# Recognizing the strand face of an Hsp20 protein

A binder at this site must cover nonpolar side chains while accommodating the charges around them. The target, an Hsp20/alpha crystallin family protein from Chloroflexota, presents β-strands on which leucine, alanine and threonine lie beside acidic residues, with more charged groups in the adjoining loops. The binder is an antibody Fv. Effects on binding are evaluated in silico, so all structures and outcomes here are computed predictions rather than measurements.

Target sequence: MIRSTRTHRPPTDVIELADKILVLVEIAGMQTEDLNISLHEKRLTISGRRKKPEHHQAAYHQLEIGFGDFKVELDLPWTIEKDDVTATYEAGLLAVELPRKTSRTIPIVDVSGDA

Starting design: VH: EVQLVESGGGLVQPGGSLRLSCAASGFTISDYPIHWVRQAPGKGLEWVAAINVKFGRTYYADSVKGRFTISADTSKNTAYLQMNSLRAEDTAVYYCSRELNLFIIDVWGQGTLVTVSS VL: DIQMTQSPSSLSASVGDRVTITCRASQDIYIFLAWYQQKPGKAPKLLIYSASSLKSGVPSRFSGSRSGTDFTLTISSLQPEDFATYYCQQILIEPHTFGQGTKVEIK

This is the structural model for those sequences.
């Protein structure tokens, strides 16, 4: 197989917690600059490219590692603002946190009540 | 430099109230969750409460739910832990800490001692 | 709530020894586990975050590893300043529970 460029879908867990959605993508061998996270309305897209080593004059007996372009697309249950999304890549795990804002304001501390 | 300083600890009778302060410097408190962790004398660490000012969320351990209230004053860059209906088992050193992005607790204050005793 | 079972509760070791402390989560916490060092009268100090990532300024003799829900802190060659109490903490789901601690004492 000289060329096989397929969009790989890495193993992905989507965890709904009380106040957020946590998206965990298992994608080893990346640098953070190789990862793209975009949000359009309610669609989260995580993408990038894992470069396959080039081996001249090799015979491949088994090819299971998902090199090349990858993409994870998710439809979210609510609109998330881009500035509210946080992401970290550690130990081959990409973690994307998608919080749900409450409608309540943060409690203003009653400093006048300091007796 | 990033720093947290707790204050407000002291001696209080059972059933009493006390308010702890966690003053932050070197960062804006509305950008990072703030946690309270306590340690009873000679015992391990126990997570108590957290506030995420940016998203308007507060969280409590079951042992303090309904008695303690975490809050923040962004104009003073300070988080607070209001402790009501205090019990002897609430005696501890109380630490505040900062959660950096993605679940890293990178900065701790020095702690403030709360003693609940008759 | 996620229970963190830390072992041993204490150990005695000599300078230069290899020390291993374990922490088991009652359910999957992925890599969301931190290790702390605490000396008497001091606040905890972060050593390891995300199960295996060494905090800046922490000596390389400290390392962390994960196998499923089992986590290990290793000190490859114990130094005099490493006699302390060590805690794990899961930070995936509130409450962010700690292990009960492991006191490392000089033999």
């Amino acid at each position: 197989m000289i060329r096989s460029t397929r969009t790989h879908r890495p193993p992905t867990d989507v965890i709904e917690l009380a106040d957020k959605i946590l998206v965990l993508v298992e994608i080893a061998g990346m640098q953070t600059e190789d990862l793209n996270i975009s949000l359009h309305e309610k669609r989260l897209t995580i993408s990038g490219r894992r470069k396959k080593p080039e081996h001249h004059q090799a015979a491949y007996h088994q090819l299971e590692i998902g090199f090349g372009d990858f993409k994870v697309e998710l439809d979210l249950p609510w609109t998330i603002e881009k500035d509210d999304v946080t992401a970290t890549y550690e130990a081959g795990l990409l973690a994307v946190e998608l919080p749900r804002k409450t409608s309540r304001t943060i409690p203003i501390v009653d400093v006048s009540g300091d007796a | 430099e990033v720093q947290l300083v707790e204050s407000g600890g002291g001696l209080v009778q059972p059933g009493g109230s006390l308010r702890l302060s966690c003053a932050a410097s070197g960062f804006t408190i509305s950008d990072y969750p703030i946690h309270w962790v306590r340690q009873a004398p000679g015992k391990g660490l126990e997570w108590v409460a957290a506030i995420n000012v940016k998203f308007g969320r507060t969280y409590y351990a079951d042992s303090v739910k309904g008695r303690f209230t975490i809050s923040a004053d962004t104009s003073k860059n300070t988080a607070y832990l209001q402790m009501n209906s205090l019990r002897a088992e609430d005696t501890a050193v109380y630490y505040c800490s900062r959660e950096l992005n993605l679940f890293i607790i990178d900065v701790w204050g020095q702690g403030t001692l709360v003693t609940v005793s008759s | 709530d996620i229970q963190m079972t830390q072992s041993p509760s204490s150990l005695s070791a000599s300078v230069g020894d290899r020390v291993t402390i374990t922490c088991r989560a009652s359910q999957d916490i992925y890599i969301f586990l931190a290790w702390y060092q605490q000396k008497p009268g001091k606040a905890p100090k972060l050593l390891i975050y995300s199960a295996s990532s060494l905090k800046s300024g922490v000596p390389s003799r400290f390392s962390g590893s994960r196998s499923g829900t089992d986590f290990t802190l290793t000190i490859s060659s114990l130094q005099p300043e490493d006699f302390a109490t060590y805690y794990c903490q899961q930070i995936l789901i509130e409450p962010h529970t700690f292990g009960q601690g492991t006191k490392v004492e000089i033999k």

Binder residues carry H: or L: for the heavy or light chain, and target residues have no prefix. Numbering is sequential along each chain and follows no antibody scheme. Each variant is built on, and compared with, the current lead, the best design so far.

## The heavy-chain loops

The first variant combines H:T58I in CDR-H2 with H:F103L in CDR-H3 and is disfavored by the calculation. In the starting design, H:T58 has no persistent target contact and H:F103 rests against L22. The variant cannot be placed reliably on the target. Leucine may cover the strand less well than a ring, but the two edits cannot be separated.

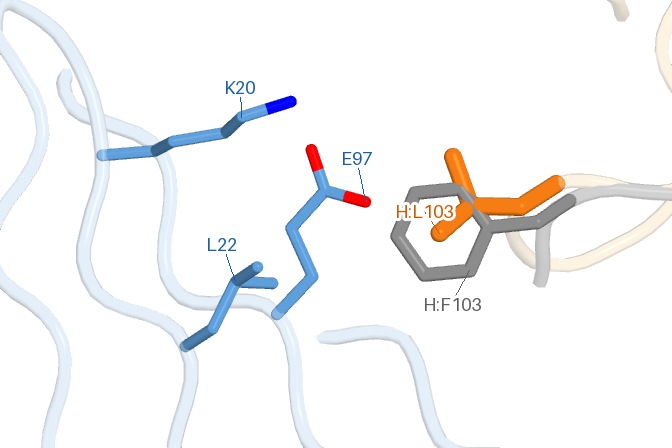
H:F103L near K20, L22 and E97, with the old side chain gray, the new one orange and target residues blue. Throughout, dashed lines are the polar contacts of just the one model drawn; only those that persist from model to model count as bonds in the text.

Pairing H:R57N with H:L102F leaves predicted affinity essentially unchanged. Arginine forms a salt bridge with D19, hydrogen-bonds to the R100 backbone and touches T102, whereas asparagine holds only D19, through packing and a hydrogen bond. At H:102, contact moves from A87 and T88 to T88 and A95. The edits may be individually neutral or may cancel, and neither is kept.

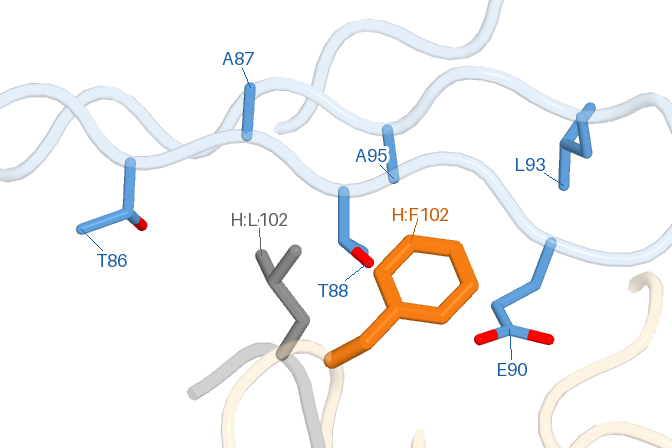
H:L102F beside T86, A87, T88 and A95.

H:F55V with H:R57H, both in CDR-H2, outperforms the starting design in silico. Valine retains the packing on D84 and P99 and loses K101, while its backbone gains a hydrogen bond to that of T102. Histidine gives up the salt bridge but hydrogen-bonds to D19 and the R100 backbone, and also rests on P99. Elsewhere, L:E94 forms a salt bridge with K20. Smaller side chains plausibly let the loop sit closer. This variant becomes the current lead.

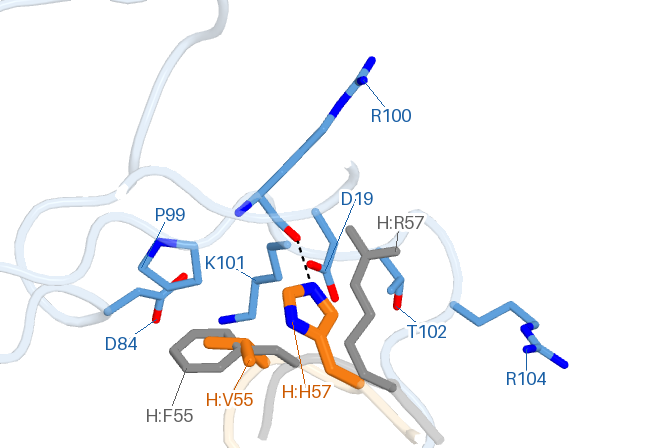
H:F55V and H:R57H among D19, D84, P99, R100 and T102.

For H:F103D with L:I31L, the predicted effect is strongly negative. In the current lead, H:F103 only grazes T88 and A95, and L:I31 of CDR-L1 lies against E90 and L93. No dependable binding mode emerges for the variant. A carboxylate probably suits this partly nonpolar, already acidic surface poorly, although the altered branching at L:31 may contribute.

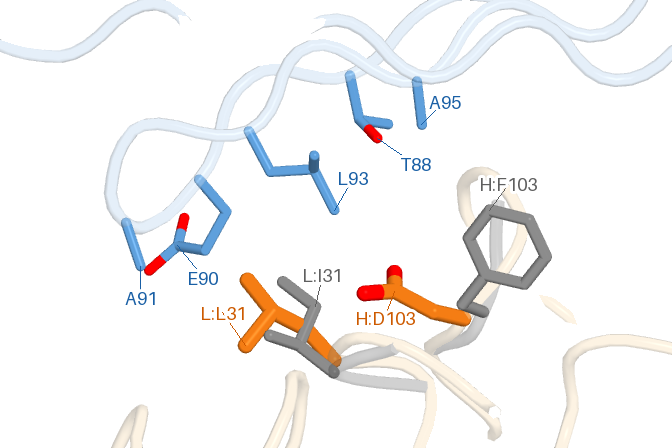
H:F103D and L:I31L near T88, E90, L93 and A95.

H:G56S together with H:L102W gives a predicted loss. Serine trades glycine's glancing contact with T102 for an equally faint one with R104. Tryptophan keeps A95 and E97 and reaches L22, but releases T86 and T88, and H:H57 no longer packs on P99. The indole may be too bulky here, or serine may restrict a backbone that glycine leaves flexible.

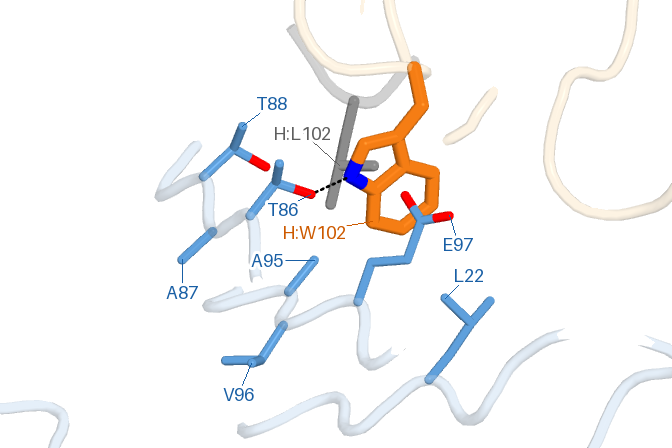
H:L102W with L22, T86, T88, A95 and E97.

## CDR-L1 and the surface around D13 and L24

Three adjacent edits, L:Y30I, L:I31M and L:F32Y, are expected to reduce affinity sharply. In the current lead, L:Y30 hydrogen-bonds to D13 and covers I15 and L24, L:I31 meets E90 and L93, and L:F32 lies on the nonpolar strand face. The variant's position is uncertain. Isoleucine cannot supply the tyrosine's hydrogen bond, and a new hydroxyl at L:32 may be awkward to bury.

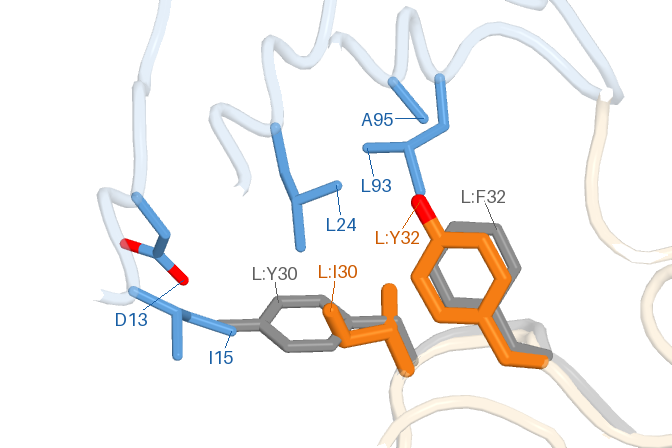
L:Y30I and L:F32Y overlaid on the current lead's pose, near D13, I15, L24, L93 and A95.

The combination of H:H57N, L:Y30K and L:S50Y underperforms by a wide margin in silico. It alters the contacts with D19 and R100, with D13, and with E90, which L:S50 of CDR-L2 touches, and it yields no trustworthy pose. Asparagine at H:57 appeared in an earlier neutral variant, so suspicion falls more on the light chain. Lysine could pair with D13 in principle, but offers no flat ring for I15 and L24.

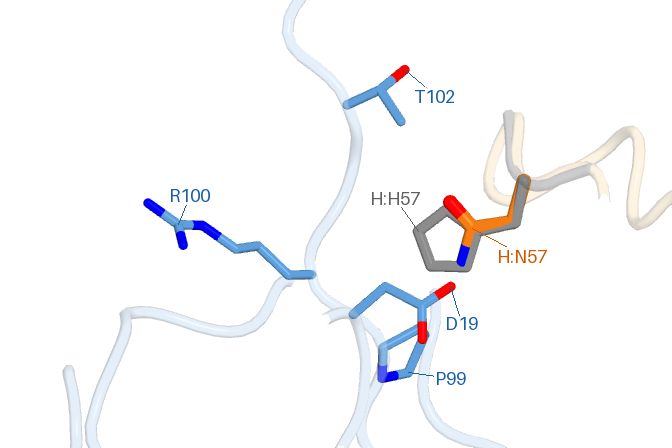
H:H57N overlaid on the current lead's pose, beside D19, P99, R100 and T102.

A large predicted loss follows H:V53W with L:Y30M. H:V53 has no lasting target contact, though tryptophan there could distort CDR-H2. Methionine is hydrophobic enough for I15 and L24 but lacks a donor for D13. With the complex poorly defined, both explanations remain open.

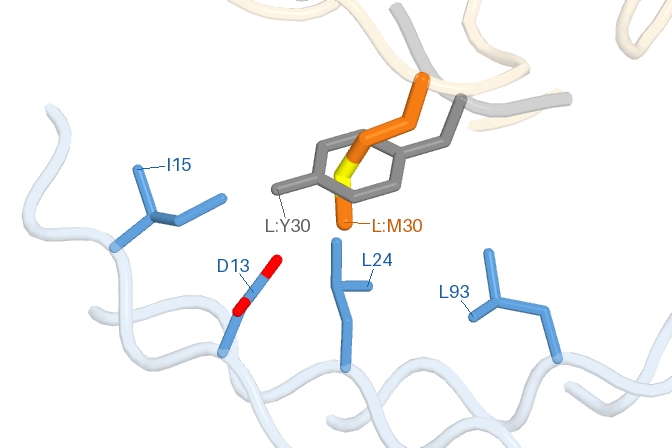
L:Y30M near D13, I15, L24 and L93.

## The CDR3 loops and the central strands

H:E99R in CDR-H3 with L:I91L in CDR-L3 is strongly favored by the calculation. Neither position touches the target steadily, before or after. The binder shifts, however: H:F103 gains E90, while H:L102 leaves T88 and L:F32 leaves L93. These contacts do not account for the size of the gain. The edits may reshape the loops, and replacing an acid with a base may suit an acidic site. Both pass into the current lead.

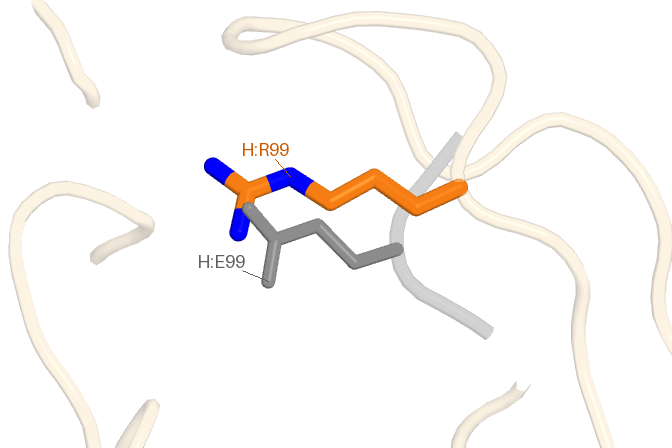
H:E99R, with no target residue close enough to be drawn.

Combining H:G56W, H:L102F and L:F32V brings a predicted gain, and all three are carried forward. The pose shifts again. Phenylalanine at H:102 keeps A95 and E97 and adds L22 and L24. Valine at L:32 withdraws from L24 and A95 and merely brushes L93, while H:W56 makes no sustained contact. One reading is that shrinking L:32 makes room for the heavy-chain ring. That would fit the earlier neutral result for H:L102F with L:F32 still present, although no variant isolates the effect.

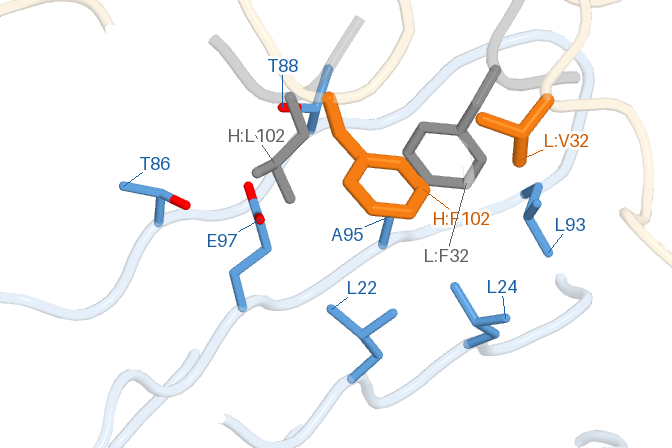
H:L102F and L:F32V over L22, L24, L93, A95 and E97.

## The acidic rim at D19 and E90

The set H:Y59E, L:Y30V and L:S50H is expected to reduce affinity greatly. Both tyrosines lose their hydrogen bonds, H:Y59 to D19 and L:Y30 to D13. Glutamate finds no stable partner, and valine only skims L24 and L93. In the shifted pose, L:H50 packs against E90 and A91 and H:W56 reaches K101, but H:H57 loses P99 and R100, and framework residue L:Y49 loses E90. L:E94 also approaches the like charge of D19. The new packing appears to be poor compensation for the lost polar bonds.

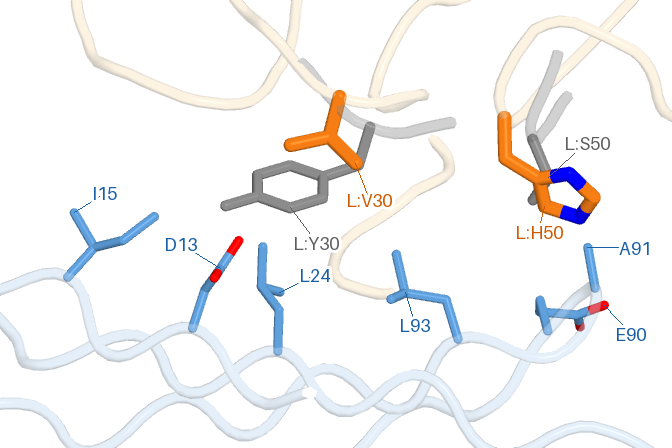
L:Y30V and L:S50H with D13, L24, E90, A91 and L93.

With L:I31F, L:S50W and L:I93L, the calculation points to a large loss. Tryptophan extends serine's faint contact with E90 across A91 and L93, the two residues that L:I31 held, while phenylalanine at L:31 loses steady contact. L:L93 meets L17 just as isoleucine did. The binder moves, with H:F103 leaving A95 and H:H57 gaining T102. Two new rings may overcrowd this edge and disturb the central packing.

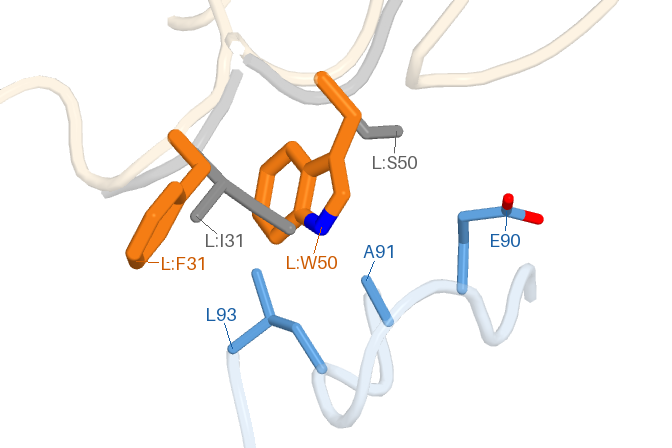
L:I31F and L:S50W beside E90, A91 and L93.

H:D31N in CDR-H1 with H:H57Q makes no appreciable difference in silico, and the current lead stands. H:31 has no steady target contact in either form. Glutamine still packs on D19 and hydrogen-bonds to its backbone, but gives up P99 and R100. As with asparagine earlier, a polar side chain that engages D19 seems to be tolerated.

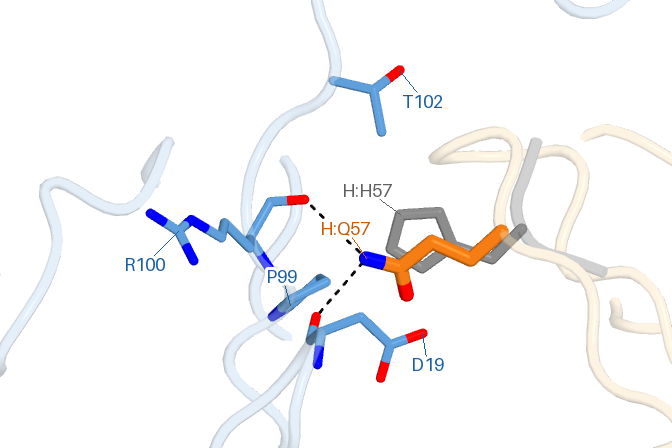
H:H57Q near D19, P99, R100 and T102.

## CDR-H2 and CDR-H3 across the site

The calculation heavily disfavors H:H57M, H:F102K and L:E94D in combination, and finds no reliable pose. Methionine cannot reproduce histidine's hydrogen bonds to D19 and R100. Lysine puts a charge where phenylalanine covered L22, L24 and A95, a cost that nearby E97 may not repay. Aspartate shortens the side chain that reached K20. Any of these could be responsible.

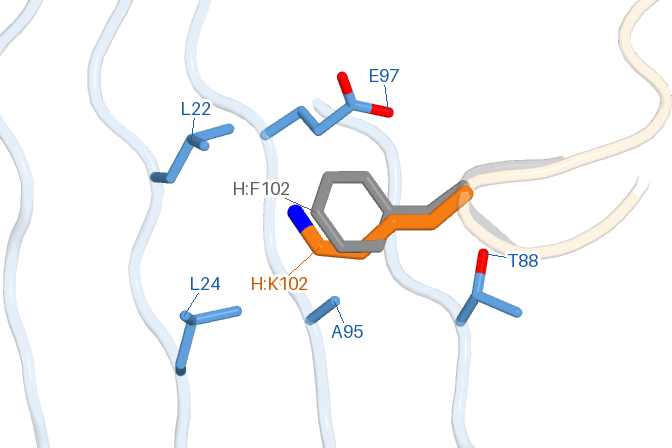
H:F102K overlaid on the current lead's pose, near L22, L24, A95 and E97.

For H:V55I, H:F103K and L:Y30H, the predicted effect is large and negative. In the current lead, H:V55 fits against D84 and P99, H:F103 spans T88, E90, L93 and A95, and L:Y30 bridges D13 and L24. The variant has no well-defined placement. Lysine, like leucine and aspartate before it, removes the ring at H:103, which suggests that shape matters more there than charge. Histidine at L:30 may also be too short to reach D13.

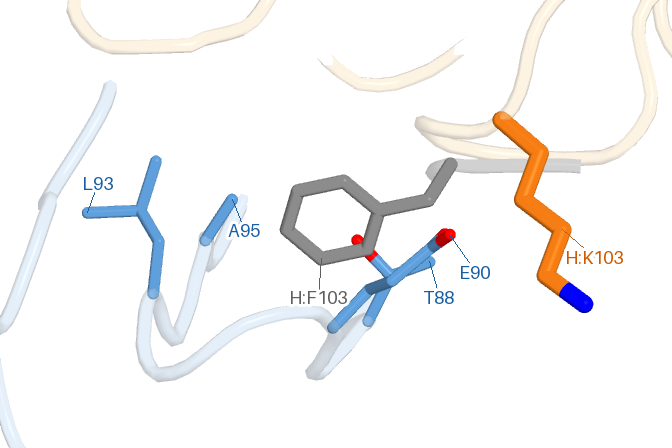
H:F103K beside T88, E90, L93 and A95.

H:K54Y with H:N101Q markedly underperforms in silico. H:K54 donates a hydrogen bond to the backbone of D83, and H:N101 rests on T88. The variant's contacts cannot be assigned with confidence. Tyrosine removes a positive charge near D83 and D84, while the longer glutamine may fit less well beside T88.

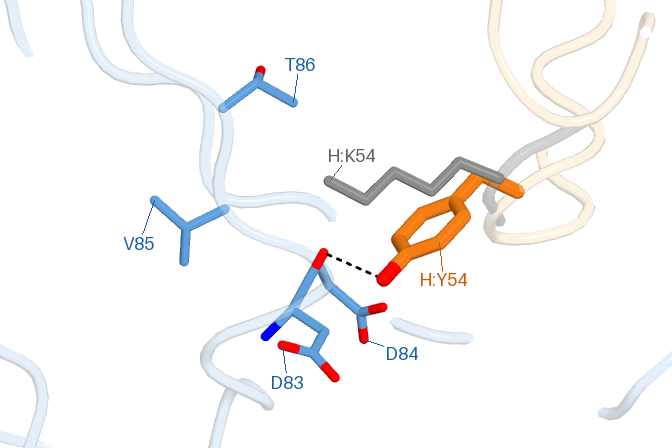
H:K54Y near D83, D84, V85 and T86.

## The interface as a whole

The best design overall carries H:F55V, H:G56W, H:R57H, H:E99R, H:L102F, L:F32V and L:I91L. It is strongly favored over the start by the calculation, and its interface is predicted with confidence.

Final design: VH: EVQLVESGGGLVQPGGSLRLSCAASGFTISDYPIHWVRQAPGKGLEWVAAINVKVWHTYYADSVKGRFTISADTSKNTAYLQMNSLRAEDTAVYYCSRRLNFFIIDVWGQGTLVTVSS VL: DIQMTQSPSSLSASVGDRVTITCRASQDIYIVLAWYQQKPGKAPKLLIYSASSLKSGVPSRFSGSRSGTDFTLTISSLQPEDFATYYCQQLLIEPHTFGQGTKVEIK

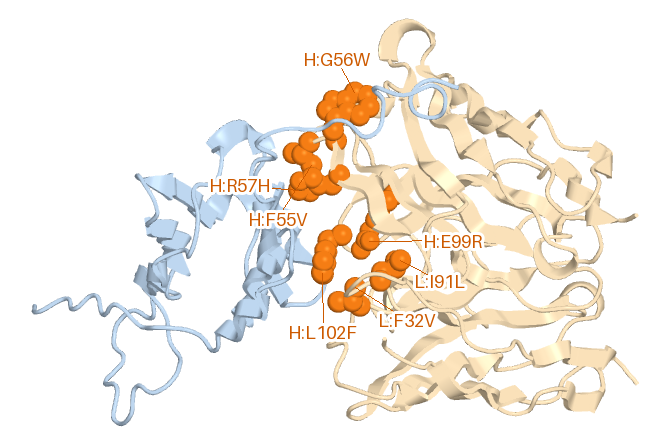
The final complex, with the target pale blue, the binder pale orange and side chains that differ from the start as orange spheres.

The predictions favor a nonpolar center built from two phenylalanines, H:F102 over L22, L24, A95 and E97, and H:F103 over T88, E90, L93 and A95. Smaller side chains flank them: H:N101 on T88, L:I31 on A91 and L93, L:I93 on L17, and a compact valine at L:32. Behind the contacts, H:R99 and L:L91 are favored as a pair.

At the rim, the calculations favor specific polar partners. L:Y30 and H:Y59 hydrogen-bond to D13 and D19, H:K54 engages the D83 backbone, and L:E94 pairs with K20, while L:Y49 packs against E90. H:57 suits histidine or a polar amide at D19, beside the small H:V55 on D84 and P99.

Because the edits come in groups, the cautions are inferences. The predictions argue against charges at H:102 or H:103, an acid at H:59, bulky rings at L:50 and, most consistently, any of the tested replacements for L:Y30.